# Swaps in a minibinder against a DUF985 domain-containing protein

The target is a DUF985 domain-containing protein from Bacteroidota.

Target sequence: MQKQNDYMKKDASYWIKELKLKPHPEGGHYVETYKSQVYASENEVAQCKNRQQCASLIYYLLNKDECSAFHRLQSDEIWLFHAGSSLNIYLIEPTGNLRIEKLGSQPDREENLQVFVPANTWFAAELNQKDSYGLMSCLVSPGFEWQQFELAEKNKLLQEFPKHTVLINRLCKEKIN

Starting binder sequence: DDLSAEELYRRLREHFSEEELAEEAPAMRGYAGSDAMREIFVMLLESEPSFRRFALEKLRERQ

All structures here, and whether each change helps or harms binding, are computed predictions that no measurement has confirmed.

## Helix 4 and the surrounding segments

The first mutant, S47A in the binder's helix 4, scores below the starting design. The swap removes a hydroxyl and leaves a methyl group. Neither design settles into a reliable position on the target, so there are no contacts to explain the difference. The starting design remains the current lead.

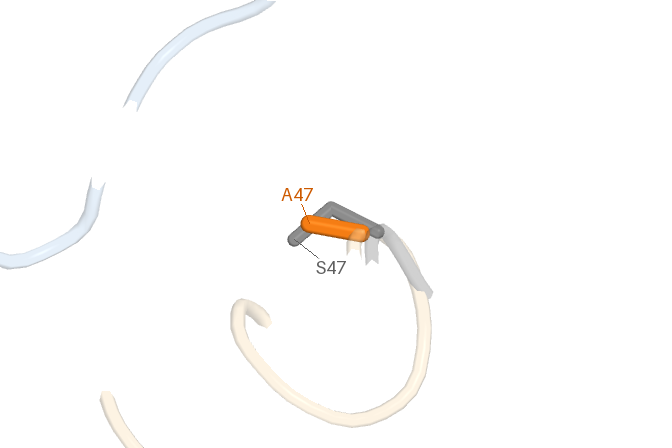
S47A with the old binder laid onto the new pose and no target residue near enough to draw; close-ups show the old side chain in gray, the new one in orange and target residues in blue. Here and below, any dashes link polar atoms that lie close in one sampled model; the text counts only contacts that most of the models share.

S34A, in the binder loop between helices 3 and 4, is predicted to weaken binding. Serine can hydrogen bond to nearby backbone in a loop, which alanine's side chain cannot do. With the placement uncertain before and after, the cause stays open, and S34 is kept.

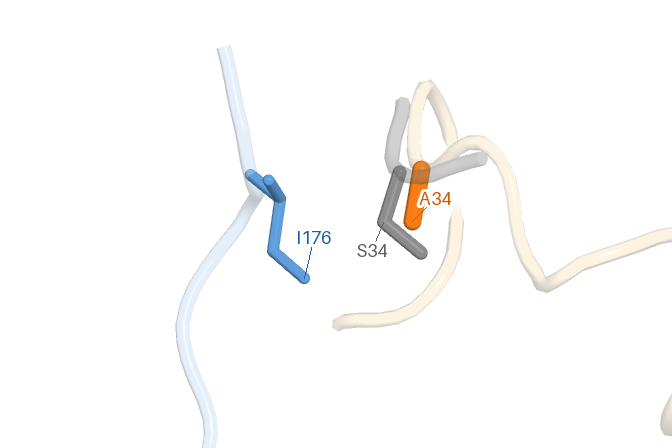
S34A in the binder, with target I176.

F51M, in binder helix 5, is expected to reduce affinity. It trades a flat, rigid aromatic ring for a flexible hydrophobic chain. The binder again has no well-defined docking position, so no particular contact can be blamed. F51 stays.

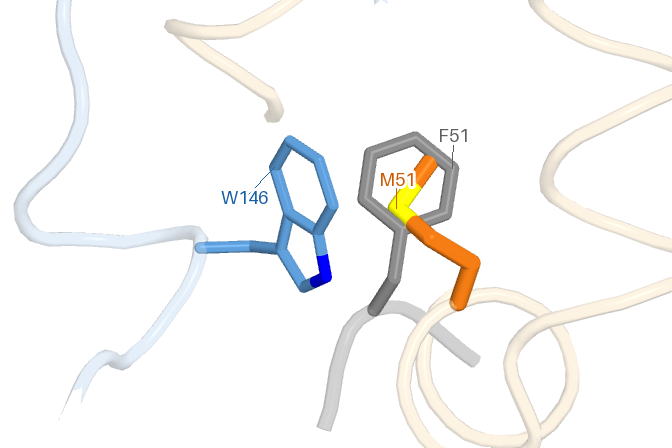
The F51M swap beside target W146.

With A27V in binder helix 3, the mutant scores below the current lead. Valine is bulkier than alanine and branches close to the backbone, which generally suits a helix less well. That may matter here, but the models are too uncertain to tell. The swap is dropped.

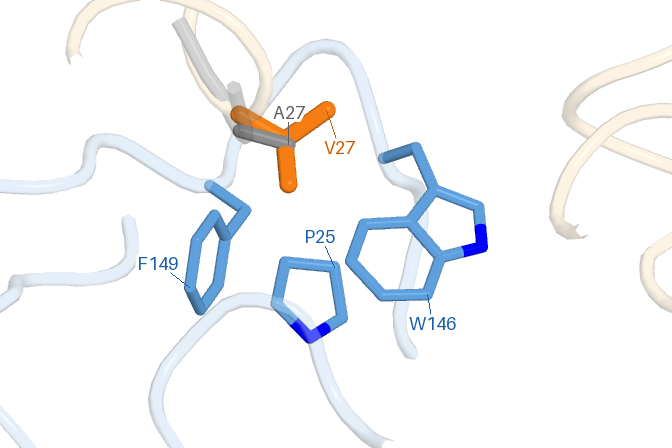
Binder A27V with target P25, W146 and F149.

S47Q, back in helix 4, is predicted to bind better, and the binder now takes up a well-defined position. The backbone of Q47 hydrogen bonds to target K22, and the residue also lies against that lysine. Its side chain makes a hydrogen bond to the backbone of target P23. Glutamine carries a polar amide on a longer arm than serine's hydroxyl, so it probably reaches a partner that neither serine nor alanine can. This mutant becomes the current lead.

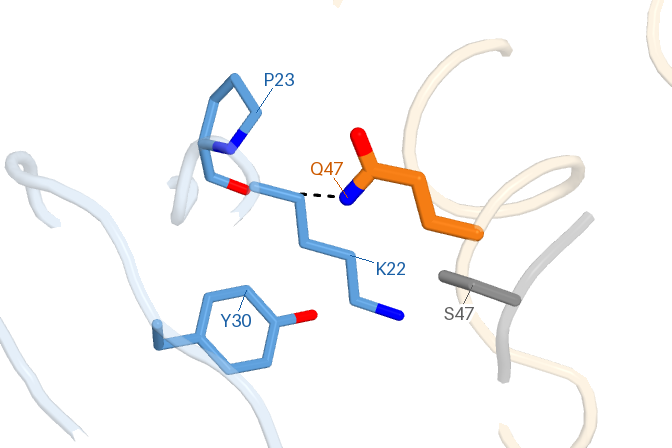
Binder S47Q near target K22, P23 and Y30.

## Helices 5 and 3

F54Q, in binder helix 5, scores far below the current lead. The F54 ring rests against target Q147, and with glutamine in its place the binder can no longer be positioned reliably. A broad nonpolar face seems to serve better here than an amide, perhaps also by supporting the binder's own core. F54 is retained.

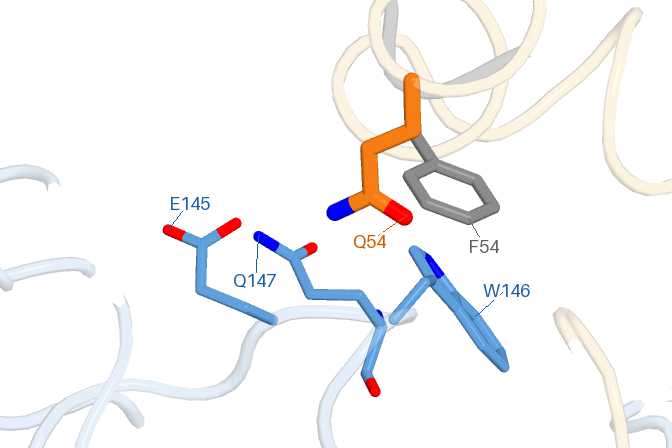
F54Q with the mutant laid onto the earlier design's pose, showing target E145, W146 and Q147.

With A27P in helix 3, the modelled interface deteriorates sharply. Binder A27 nestles against target W146 and F149 and shares a main-chain hydrogen bond with F149, whereas the proline mutant has no dependable binding position. Proline lacks a backbone NH, and its ring adds bulk next to the main chain. Together with the valine result, this suggests a close fit that needs a small residue and an undisturbed backbone. A27 stays.

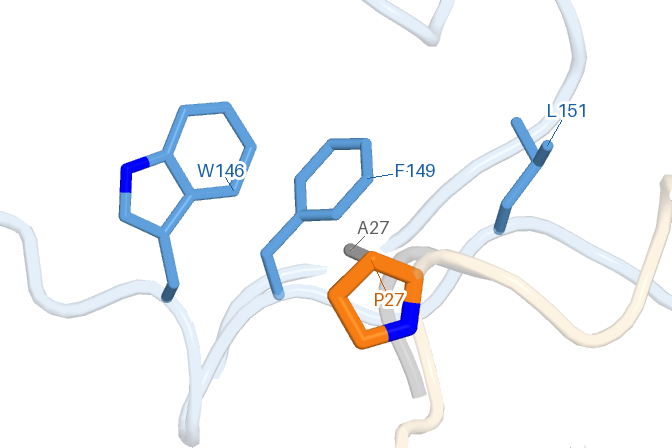
Binder A27P with target W146, F149 and L151.

One position earlier, P26I is expected to reduce affinity greatly. Binder P26 lies against target E150, and its backbone hydrogen bonds to that of target L151. No clear docking survives the swap. Isoleucine still has a backbone carbonyl to offer, so the likelier problem is shape: proline's rigid ring may hold this end of helix 3 in register with the target strand. The current lead keeps P26.

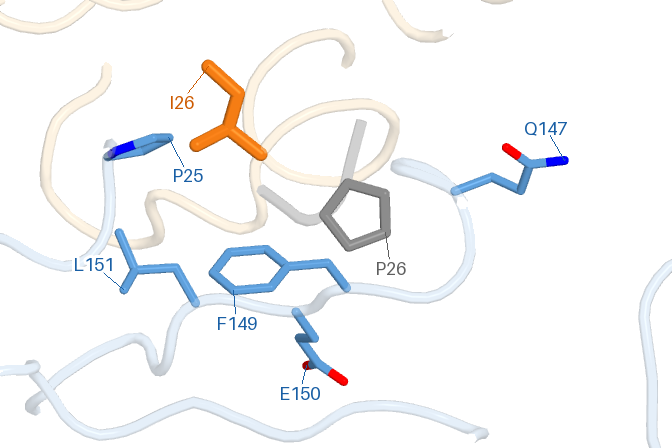
P26I with the mutant laid onto the earlier design's pose, among target P25, Q147, F149, E150 and L151.

Y31F, further along helix 3, is predicted to bind worse. Binder Y31 hydrogen bonds to the backbone of target P25 and presses against target P25, L151 and K173. Phenylalanine keeps the L151 and K173 contacts and picks up target K175, but it has no hydroxyl and loses P25 altogether. Elsewhere, binder P26 loses its backbone bond to target L151, and binder A27 comes away from target W146. The hydroxyl appears to seat the whole helix as well as its own ring, and Y31 is kept.

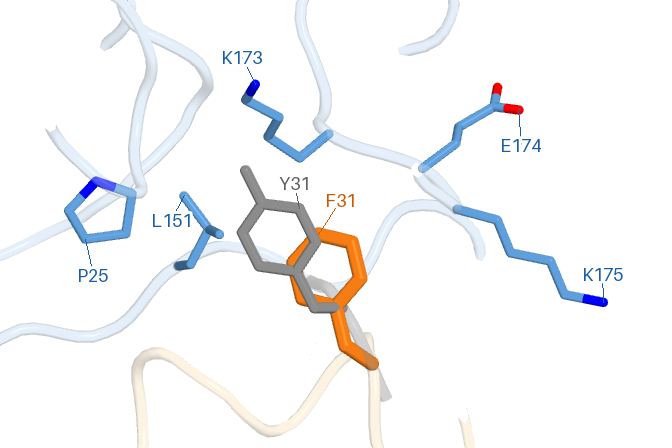
Binder Y31F with target P25, L151, K173, E174 and K175.

## Helices 4 and 3 around target P25

With I40N in binder helix 4, the modelled interface improves. I40 sits against target P25, while the smaller, polar asparagine only grazes it. In the same model, binder M28 comes into contact with P25. Removing the branched side chain may let helix 3 settle closer to the proline, so the benefit could be indirect. I40N joins S47Q in the current lead.

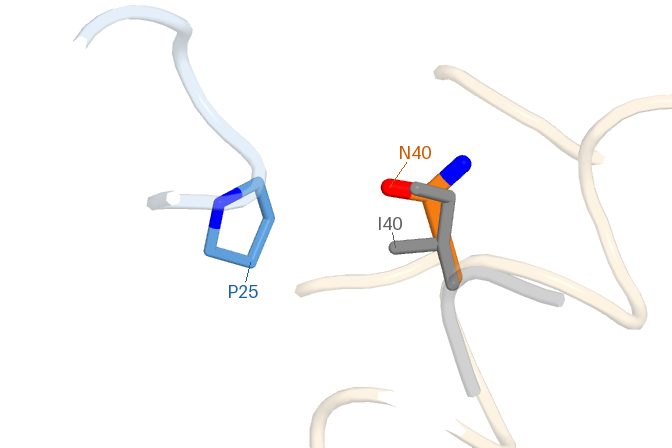
The I40N swap beside target P25.

R29Y, in helix 3, is predicted to weaken binding severely. Binder R29 runs alongside target E150 and forms a salt bridge with it, and the tyrosine mutant cannot be placed with any certainty. A neutral, rigid ring is probably a poor substitute for a long, positively charged side chain opposite a glutamate. R29 stays.

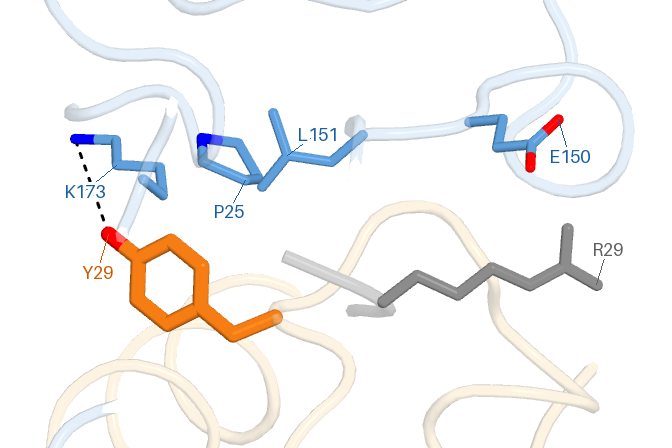
Binder R29Y with target P25, E150, L151 and K173.

Q47S restores the original residue in helix 4 and scores far below the current lead. Binder S47 still touches target K22 and keeps the backbone hydrogen bond to it. What disappears is the side-chain bond to the backbone of target P23. This supports the idea that glutamine's value lies in its reach to P23, and Q47 is carried forward.

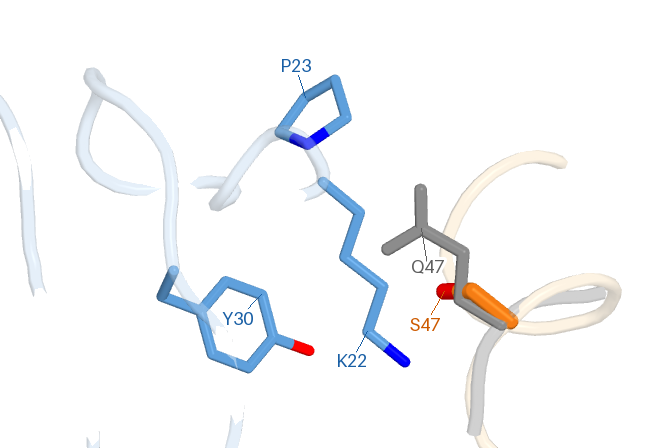
Binder Q47S near target K22, P23 and Y30.

M43I, a turn away in helix 4, leaves predicted binding about the same. Binder M43 covers target P23 and P25, whereas the shorter isoleucine makes no lasting contact with the target. Meanwhile the backbone of binder A32 gains a hydrogen bond to target K175. The changes may offset each other, or the methionine contacts may simply contribute little. The current lead keeps M43.

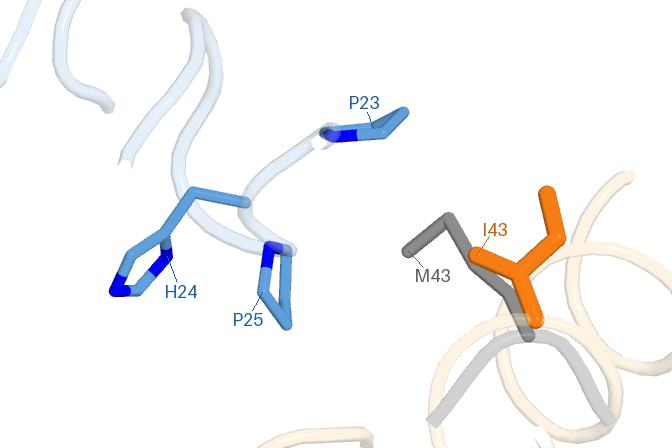
Binder M43I with target P23, H24 and P25.

## The loops at the edges of the interface

A32T, in the binder loop after helix 3, scores about level with the current lead. Alanine and threonine alike only brush target K175, so the added hydroxyl and methyl seem to find little to do. Binder M28 loses its contact with target P25 at no evident cost, a reason not to credit that contact alone for the I40N result. A32 is kept.

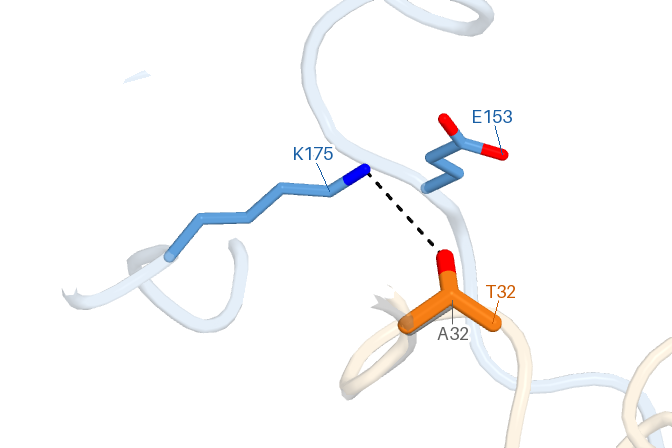
Binder A32T with target E153 and K175.

Next door, G33M is predicted to bind much worse. Binder G33 has only a glancing contact with target N177, yet the methionine mutant loses its defined position on the target. So faint a contact does not explain the result. Glycine can adopt backbone angles that strain other residues, and the turn out of helix 3 may depend on that freedom. G33 stays.

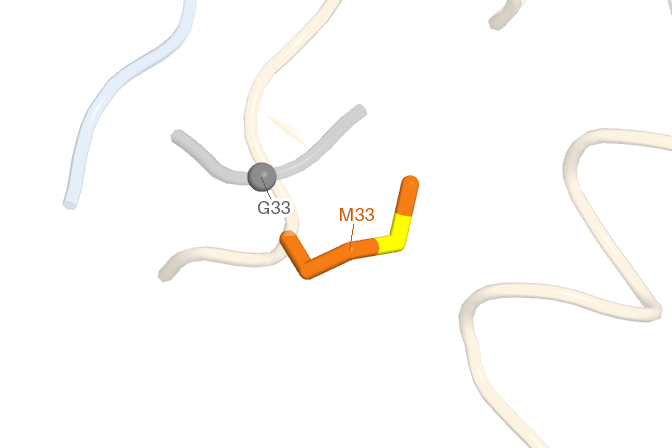
The G33M swap, with no target residue close enough to be drawn.

E48I, in the binder loop after helix 4, is expected to reduce affinity substantially. Binder E48 forms a salt bridge with target K22, hydrogen bonds to target Y30 and leans on target W146. With isoleucine, no reliable complex emerges. A hydrocarbon side chain might still touch the tryptophan, but it can neither pair with the lysine's charge nor accept a hydrogen bond from the tyrosine, which likely accounts for the drop. E48 is retained.

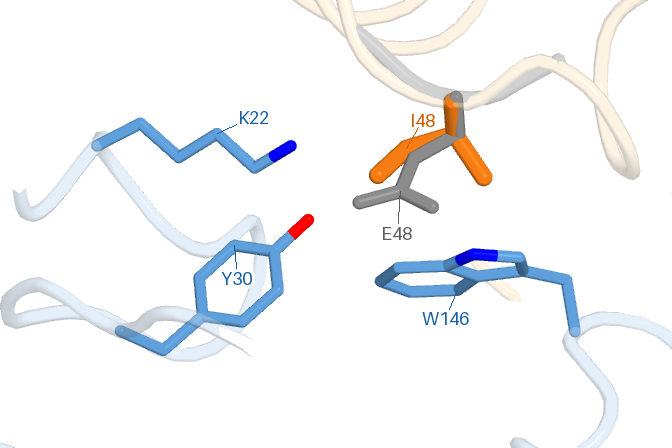
E48I with the mutant laid onto the earlier design's pose, showing target K22, Y30 and W146.

## Helices 2 and 3

E18Q, in binder helix 2, is predicted to strengthen binding. Neither the glutamate nor the glutamine has a persistent contact with the target, so the contacts offer no explanation. The swap removes a negative charge from an acidic stretch of the binder and might ease repulsion there, though this is a guess. The current lead now carries E18Q, I40N and S47Q.

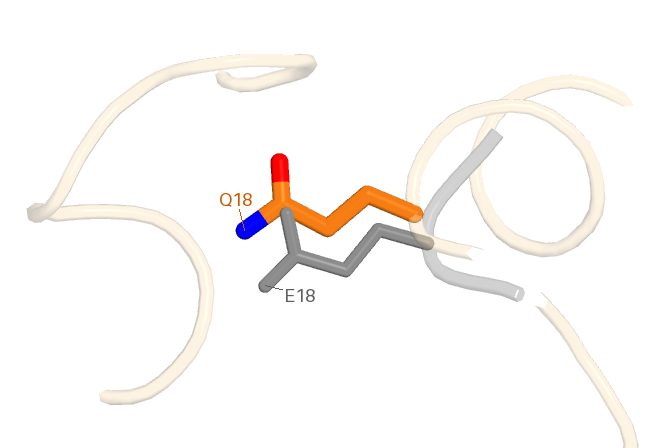
The E18Q swap, with no target residue within drawing range.

R29Y, tried now with Q18 in place, scores far below the current lead. This time the binder has a defined position, with Y29 against target E153 and the salt bridge to target E150 gone. Binder P26 and G30 lose their main-chain hydrogen bonds to target L151, and binder M28 leaves target P25.

New contacts do appear: binder M37 meets target K173, and binder N40 rests on target P25 and hydrogen bonds to its backbone. They evidently do not compensate. Both R29Y mutants fit the view that the arginine helps hold helix 3 against the target strand, and R29 stays.

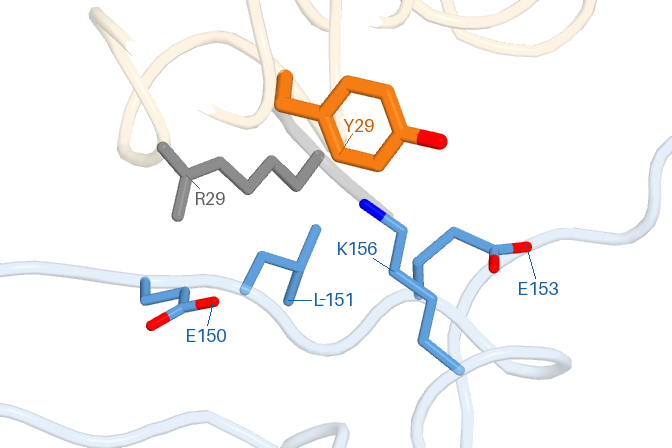
Binder R29Y with target E150, L151, E153 and K156.

## The assembled interface

The best design overall carries E18Q, I40N and S47Q. It is predicted to bind far better than the starting design, and its interface is modelled with confidence.

Final binder sequence: DDLSAEELYRRLREHFSQEELAEEAPAMRGYAGSDAMRENFVMLLEQEPSFRRFALEKLRERQ

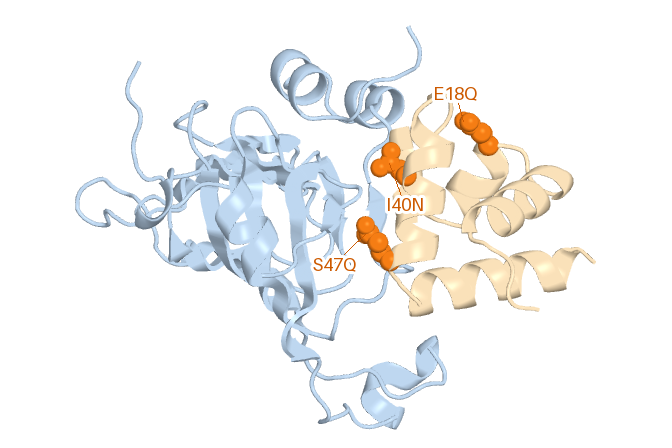
The whole final complex, with the target in pale blue, the binder in pale orange and the side chains that differ from the start as orange spheres.

## What this target wants from a binder

The predictions favor a helix 3 whose backbone meets the target strand directly, with binder A27 bonded to target F149 and binder P26 and G30 bonded to target L151. This segment does best with a rigid proline at 26, a small alanine at 27 and a positively charged arginine at 29 facing target E150. At 31 it prefers tyrosine, whose hydroxyl reaches the backbone of target P25. Glycine is favored at 33, just beyond the helix.

Around target K22, P23 and Y30, the models favor polar side chains with enough reach: glutamine at binder position 47 and glutamate at 48. Nonpolar contacts complete the interface, with binder L44 against target P25 and W146, binder F51 against target W146, and binder F54 against target Q147. Phenylalanine is preferred to the alternatives tried at 51 and 54, while L44 is untested. Asparagine at 40 and glutamine at 18 are also favored, for less certain reasons, and positions 32 and 43 tolerate the swaps tried.

The predictions argue against adding bulk at 27 or 33, replacing the proline at 26, shortening 47, removing the hydroxyl at 31, or giving up the charge pairs at 29 and 48.